The target is a DinB-like domain-containing protein from Chloroflexota. The site combines helical residues with neighbouring loops, and mixes charged side chains with small and bulky nonpolar ones.

Target sequence: MGVGTISNAVYDRIGGVLERALTGLTLEQLTTQPAGPESNPIGWVAWHLARTQDHNYSILLNKPSLWVEKKWHEQFNLPENTGTGNGDSLEIVRAFDPINSDMLLSYFKAARERSREFLDNLTEEDLDSPSPESMRERDQILKVTIARVTGDLMQHIGQIAYIRGLVDEHGWYGA

Starting design, a 71-residue minibinder: SLEEMVDKFIELIEGIDPDDEEGIDEVADKLFNIGDPAEKDALIKEIRKRLSPEHRSIFMQIVELAAAKKN

This is the structural model for those sequences.
């Protein structure tokens, strides 16, 4: 059993929740701020989730991001040099166009291929290896980097699930 | 009025030469100088709704430049 098995199961669960939360949402629902005028809309959080997965696992694989290499920036009508959304001002968050739920889900699925590739090939020896140099300000050791990235994505899917309940107070779970 | 401001910004953004860095910065200054946060937020949301797809990259550059002027 590979050391990435539990992590892959977590990412598969994130994908299932994301699909269930976003399917059928309108653009208005993706961009509304139901937790208040200074809160993040669900569409932006979903993009940030996919963009962050793409960014971190592309670095871990030593590959260009999908954002650039597969021109996902064009699909979102954004520049190649767009960041991950980390630290974005409210103005930027409010200006962000998520396009639609299918676009967001498609980008997540592409980014999931990066995390799957990395985790499928992860060995026990790798876990105590140094993290990529660009990540070492945050974490020195690979297993800690993987835990942080996984935890960050879990936080965002939790935010998405909460916002989804606010957008449609009733019924996204079938109750 | 908000409607007049939205119309003005869309006209400015759609008329910008993408290579005119000074023109882009001038529109960012206009956005930055809207003092009322609620009015600025409503303006940004309405521009996003109405702006054609081919101008959205320039719009995001303008918003990013305006936000950077806040310090």
């Amino acid at each position: 059993m590979g050391v990435g098995t539990i992590s892959n199961a977590v990412y598969d669960r994130i994908g299932g929740v994301l699909e269930r939360a976003l399917t059928g949402l309108t653009l208005e629902q993706l961009t509304t701020q139901p937790a208040g005028p200074e809160s993040n809309p669900i569409g932006w959080v979903a993009w940030h989730l996919a963009r962050t997965q793409d960014h971190n696992y592309s670095i871990l694989l030593n590959k260009p991001s999908l954002w650039v290499e597969k021109k996902w920036h064009e699909q979102f009508n954004l520049p190649e040099n767009t960041g991950t959304g980390n630290g974005d001002s409210l103005e930027i968050v409010r200006a962000f166009d998520p396009i639609n739920s299918d676009m967001l889900l498609s980008y997540f699925k592409a980014a999931r291929e990066r995390s799957r590739e990395f985790l499928d090939n992860l060995t026990e020896e790798d876990l105590d290896s140094p993290s990529p140099e660009s990540m070492r300000e945050r974490d020195q050791i690979l297993k800690v980097t993987i835990a942080r990235v996984t935890g960050d994505l879990m936080q965002h899917i939790g935010q998405i699930a909460y916002i989804r309940g606010l957008v449609d107070e009733h019924g996204w779970y079938g109750a | 009025s908000l409607e007049e401001m939205v119309d003005k910004f869309i006209e400015l953004i759609e008329g910008i030469d993408p290579d005119d860095e000074e023109g882009i910065d001038e529109v960012a200054d206009k956005l930055f100088n809207i003092g009322d946060p609620a009015e600025k937020d409503a303006l940004i949301k309405e521009i996003r709704k109405r702006l054609s797809p081919e101008h959205r990259s320039i719009f995001m550059q303008i918003v990013e430049l305006a936000a950077a002027k806040k310090n």

On the target, Glu28, Thr31, Glu91, Ile92, Arg94 and Ala95 lie in helices, while Gln33, Asn77, Leu78, Pro79, Ser89, Phe96 and Asp97 lie in loops. The binder meets them with its third and fourth helices, and every substitution is in the binder. All structures and binding effects here are computed predictions, not experimental measurements.

## Round 1: F59T

Phe59, on the binder's helix 4, rests against target Ala95. The F59T change is predicted to hurt binding badly, and the variant has no reliable placement on the target. Threonine is probably too short and polar to replace a ring covering alanine's methyl group.

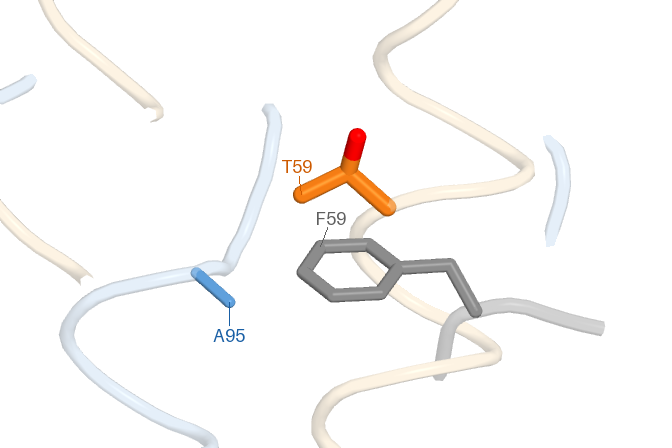
F59T beside target Ala95, with the old side chain gray, the new one orange and target residues blue. These views use one predicted model apiece and draw its polar contacts as dashes; the discussion ignores those that don't recur across predictions.

## Round 2: P53A and S57P

On helix 4, Pro53 grazes target Asn77, and Ser57 makes a backbone-to-backbone hydrogen bond with it. With P53A and S57P, the binder ends up binding better in the model, and this becomes the current lead.

Ala53 still only grazes Asn77. Pro57 trades the hydrogen bond for packing against Asn77 and Pro79, while binder Met60 loses touch with Phe96. The proline ring may fit this loop well, though either substitution could be responsible.

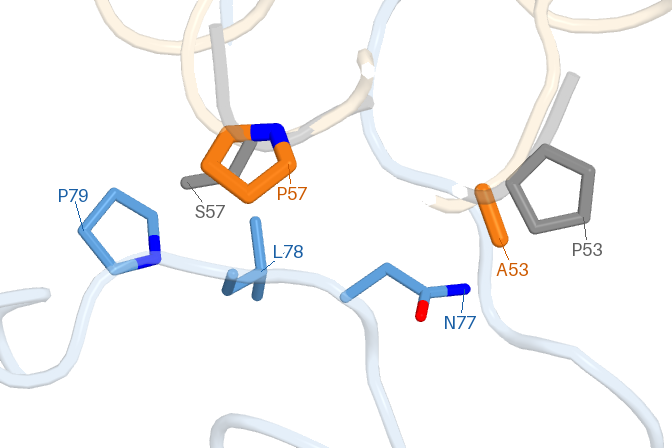
S57P and P53A with target Asn77, Leu78 and Pro79.

## Round 3: M60V and V63L

Further along helix 4, Met60 lies against target Leu78 and Ala95, and Val63 against Glu91, Ile92 and Ala95. Per the model, M60V with V63L probably impairs recognition severely, leaving no dependable complex. Valine may fall short where methionine reaches, or leucine may crowd the target helix.

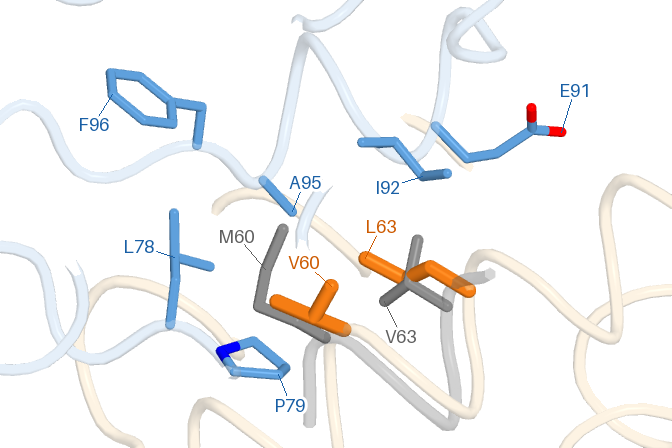
V63L and M60V with target Leu78, Pro79, Glu91, Ile92, Ala95 and Phe96.

## Round 4: D41S

Asp41, on helix 3, leans against target Arg94 and forms a salt bridge with it. The D41S variant shows improved predicted binding and takes over as the current lead.

Ser41 keeps the packing and hydrogen-bonds to Arg94 instead. A small hydroxyl may satisfy the arginine at a lower cost in shed water than a carboxylate, although the contacts alone do not explain the gain.

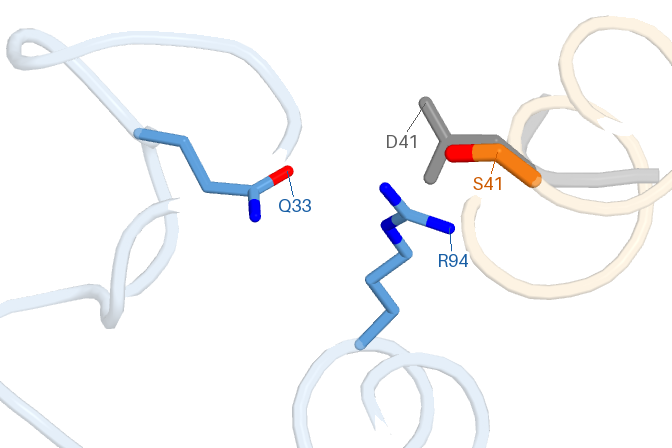
D41S with target Gln33 and Arg94.

## Round 5: R48L and F59A

Arg48, on helix 3, hydrogen-bonds to target Thr31 and the Arg94 backbone, and lies along Thr31, Ala95, Phe96 and Asp97. Phe59 covers Ala95. The R48L, F59A variant is expected to bind far less strongly, and the model cannot place it with confidence. Leucine cannot make arginine's side-chain hydrogen bonds and alanine lacks the ring, so either loss might suffice.

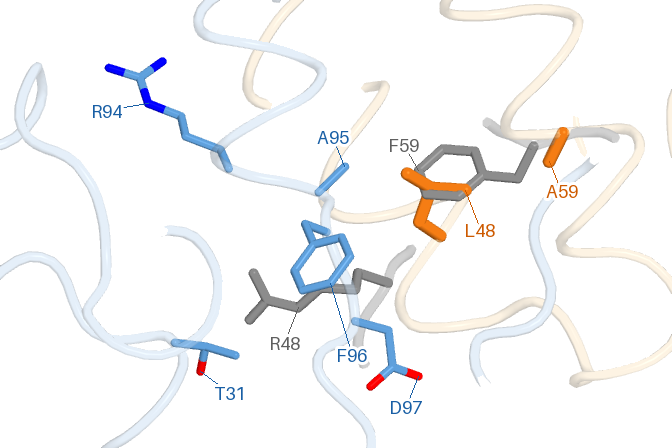
R48L and F59A with target Thr31 and Arg94 through Asp97.

## Round 6: K49L and F59I

Lys49, on helix 3, only brushes target Glu28, while Phe59 sits on Ala95. Together, K49L and F59I are predicted to hurt binding greatly, with no convincing docking. Isoleucine is nonpolar, so shape may matter at position 59 as well as oiliness, but the lost lysine charge clouds that reading.

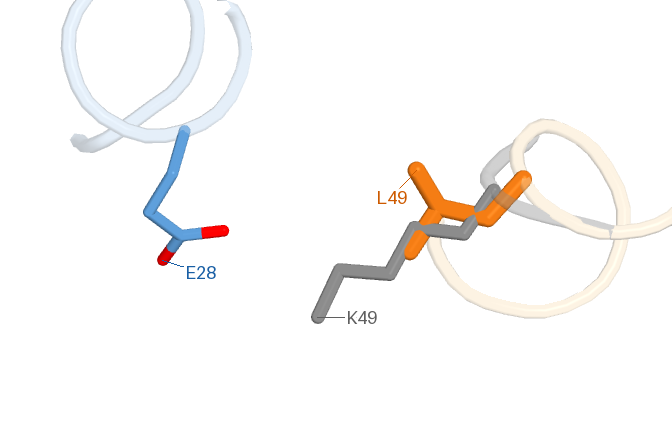
K49L near target Glu28, with the variant laid onto the earlier design's pose.

## Round 7: K40R and A53I

Both old residues are peripheral: Lys40 on helix 3 skims target Glu91, and Ala53 skims Asn77. With K40R and A53I, the binder ends up binding far worse in the model and finds no settled position. Such light contacts do not explain this, though a branched isoleucine might crowd the Asn77 loop.

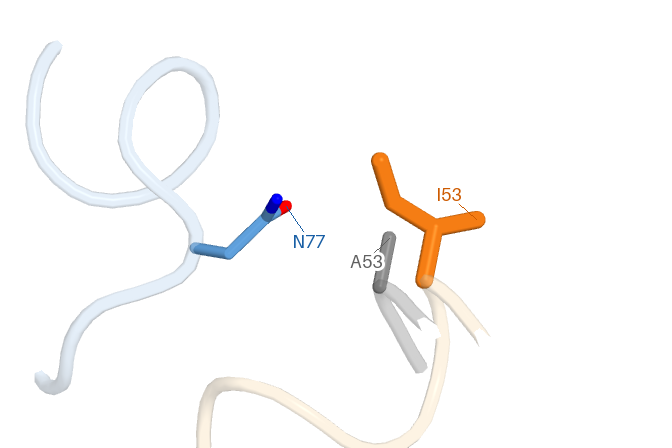
A53I beside target Asn77.

## Round 8: K49G and F59Q

Here Lys49, at the edge of target Glu28, becomes glycine, and Phe59, against Ala95, becomes glutamine. Per the model, the pair probably impairs recognition severely, and no trustworthy arrangement emerges. Glycine can loosen a helix, and a polar amide is a poor partner for a methyl group. Both could contribute.

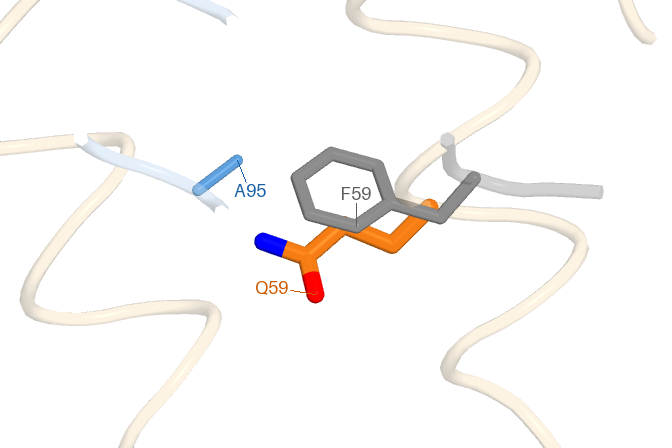
F59Q beside target Ala95.

## Round 9: S41Y and A67V

Ser41 hydrogen-bonds to and rests against target Arg94, and Ala67, on helix 4, lightly touches Ser89 and Ile92. The S41Y, A67V variant shows sharply reduced predicted binding, without a credible bound structure. Both side chains grow, so crowding at either place is plausible.

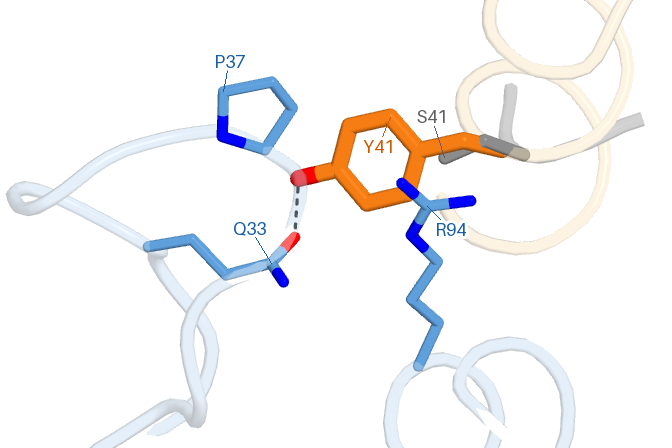
S41Y with target Gln33, Pro37 and Arg94.

## Round 10: K49N and R56S

Lys49 brushes target Glu28. In the current lead, Arg56 on helix 4 lies against Asn77 and Asp97 and forms a salt bridge with the latter. The K49N, R56S variant is computed to bind far less strongly.

Asn49 makes no lasting contact. Ser56 touches Asn77 and hydrogen-bonds to its backbone, but the salt bridge is gone, as is binder Arg48's hydrogen bond to Thr31. Leaving Asp97 without its charge partner is a likely cost, though K49N may share the blame.

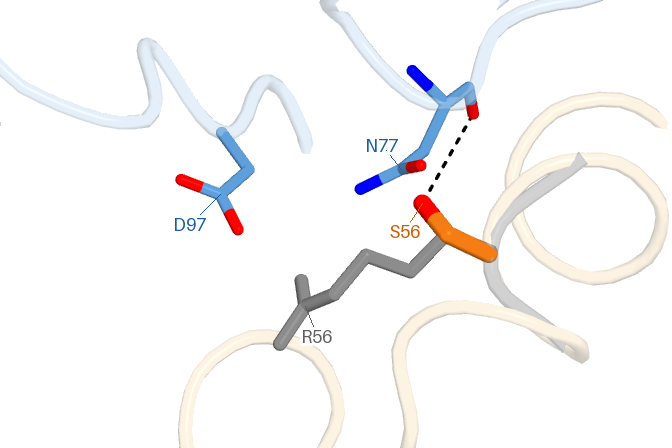
R56S with target Asn77 and Asp97.

## Round 11: E64D

Glu64, on helix 4, lies against target Ile92. The E64D change is predicted to hurt binding badly.

Asp64 still touches Ile92, and binder Met60 now does too, so the contacts offer little explanation. Aspartate favors helices less and brings its charge closer to the backbone, possibly offering isoleucine a poorer nonpolar surface.

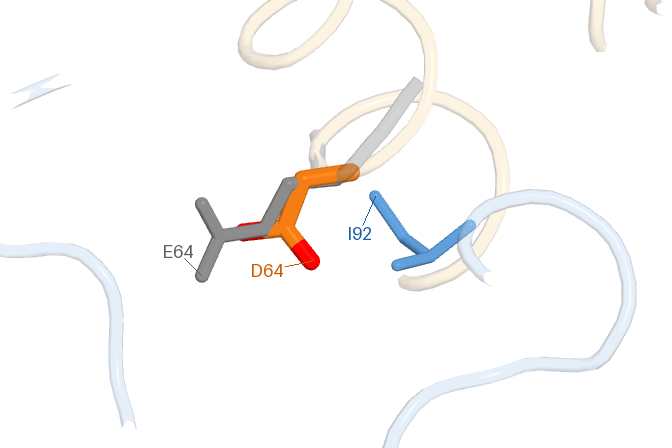
E64D beside target Ile92.

## Round 12: R48T and A53M

Arg48 reaches across target Thr31 and Arg94 through Asp97, while Ala53 grazes Asn77. As for R48T with A53M, the binder ends up binding far worse in the model, with its position unresolved. Threonine, like leucine, probably cannot span arginine's partners, though extra bulk at position 53 could also matter.

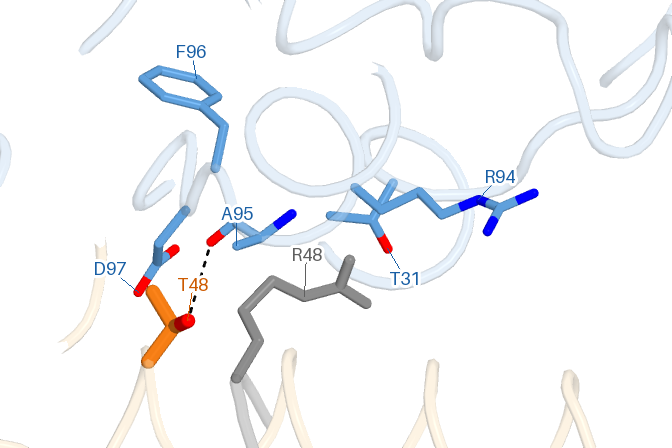
R48T with target Thr31 and Arg94 through Asp97.

## Round 13: R56K and I62V

Arg56 contacts target Asn77 and pairs with Asp97, whereas Ile62, also on helix 4, has no persistent target contact. Per the model, R56K with I62V probably enhances recognition, making this the current lead.

Lys56 keeps the salt bridge but gives up the packing, and Val62 stays out of the interface. Alongside the serine variant, this suggests that positive charge is what position 56 needs. The gain itself could come from either substitution.

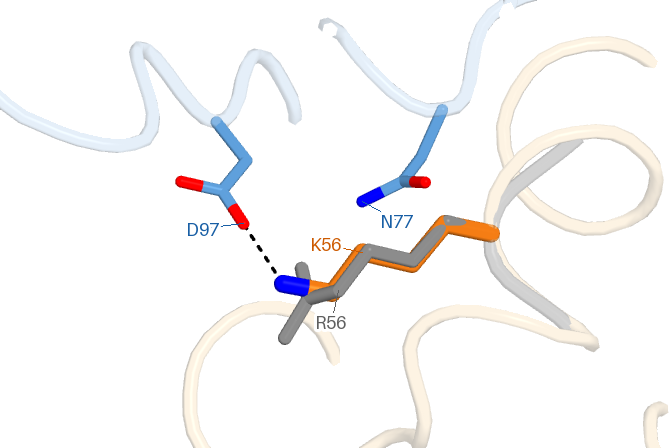
R56K with target Asn77 and Asp97.

## Round 14: K49T and M60E

Lys49 skims target Glu28, and Met60 sits against Leu78, Ala95 and, once again, Phe96. The K49T, M60E variant shows greatly reduced predicted binding and cannot be docked reliably. A carboxylate among those nonpolar residues is probably costly, although threonine's part is not separated.

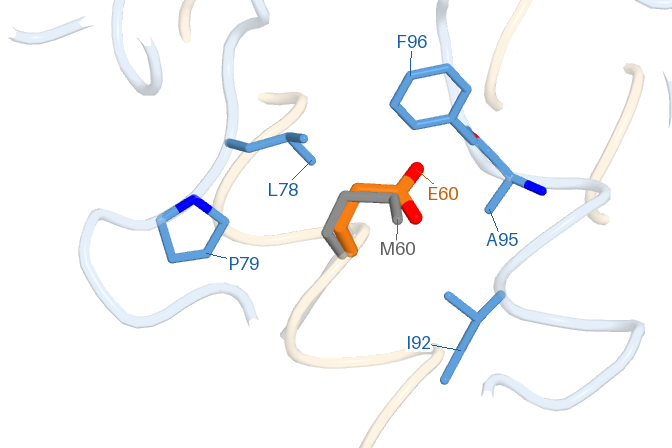
M60E near target Leu78, Pro79, Ile92, Ala95 and Phe96, with the variant laid onto the earlier design's pose.

## Round 15: K40R

Lys40 makes only glancing contact with target Glu91. The K40R variant is predicted to bind less strongly.

Arg40 does form a salt bridge with Glu91, so the contacts do not account for the decline. An ion pair at the rim may repay little, since water already satisfies both charges.

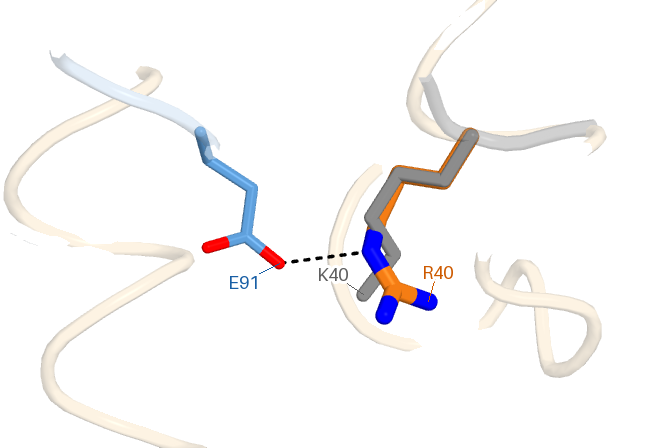
K40R beside target Glu91.

## Round 16: M60A

Met60 fills the space beside target Leu78, Ala95 and Phe96. The M60A change is predicted to hurt binding severely, leaving no well-defined complex. This lone substitution isolates the methionine: its long, flexible, nonpolar chain appears necessary, consistent with the valine and glutamate variants.

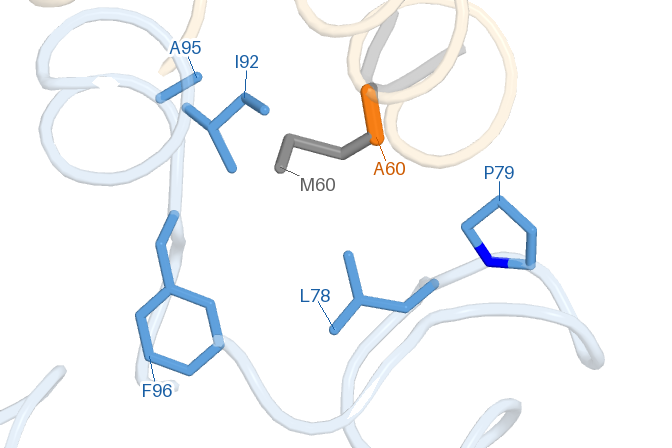
M60A near target Leu78, Pro79, Ile92, Ala95 and Phe96, with the variant laid onto the earlier design's pose.

## Round 17: K45F and V63F

Lys45, on helix 3, hydrogen-bonds to target Gln33 and lies against Arg94 despite their like charges. Val63 nestles against Glu91, Ile92 and Ala95. With K45F and V63F, the binder ends up binding far worse in the model, and its placement is uncertain. Phe45 cannot keep the hydrogen bond, and Phe63, like leucine, may be too large.

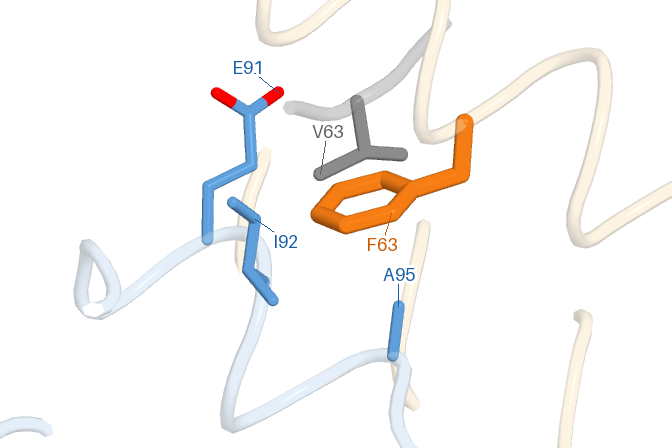
V63F with target Glu91, Ile92 and Ala95.

## What the target wants

The best design is the lead from round 13, carrying D41S, P53A, R56K, S57P and I62V. Its interface is confidently modelled, and it is predicted to bind far better than the start.

Final design: SLEEMVDKFIELIEGIDPDDEEGIDEVADKLFNIGDPAEKSALIKEIRKRLSAEHKPIFMQVVELAAAKKN

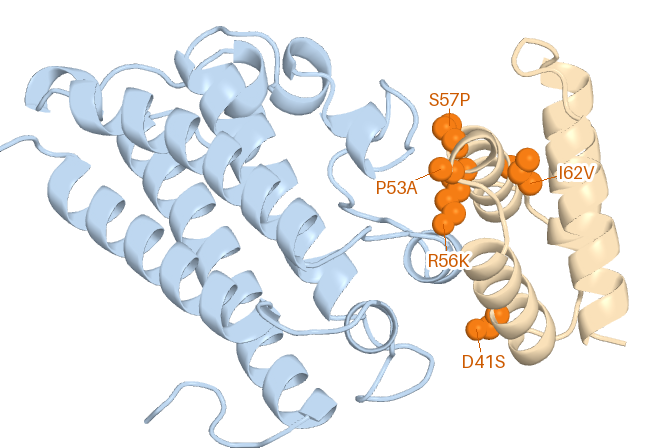
The whole final complex, with the target pale blue, the binder pale orange and side chains that differ from the start as orange spheres.

The predictions favor a nonpolar centre around target Ala95, built from binder Ile44, Phe59, Met60 and Val63. Single substitutions support the aromatic ring at 59 and the long chain at 60. The case for a compact residue at 63 rests on paired changes, and Ile44 is untested.

Around that centre, they favor a small hydroxyl at binder position 41 facing target Arg94, and glutamate over aspartate at 64 beside Ile92. Less directly, they favor arginine at 48 reaching the Arg94 backbone, lysine at 45 for Gln33, a positive charge at 56 for Asp97, and proline at 57 against Asn77 and Pro79.

They argue against shrinking or polarizing the centre and, more tentatively, against adding bulk at binder positions 41, 53, 63 or 67. Lys49 is only ever replaced alongside another residue, so its role remains open. Nor is a salt bridge automatically a gain: predicted binding improves on removing one at position 41 and declines on adding one at position 40.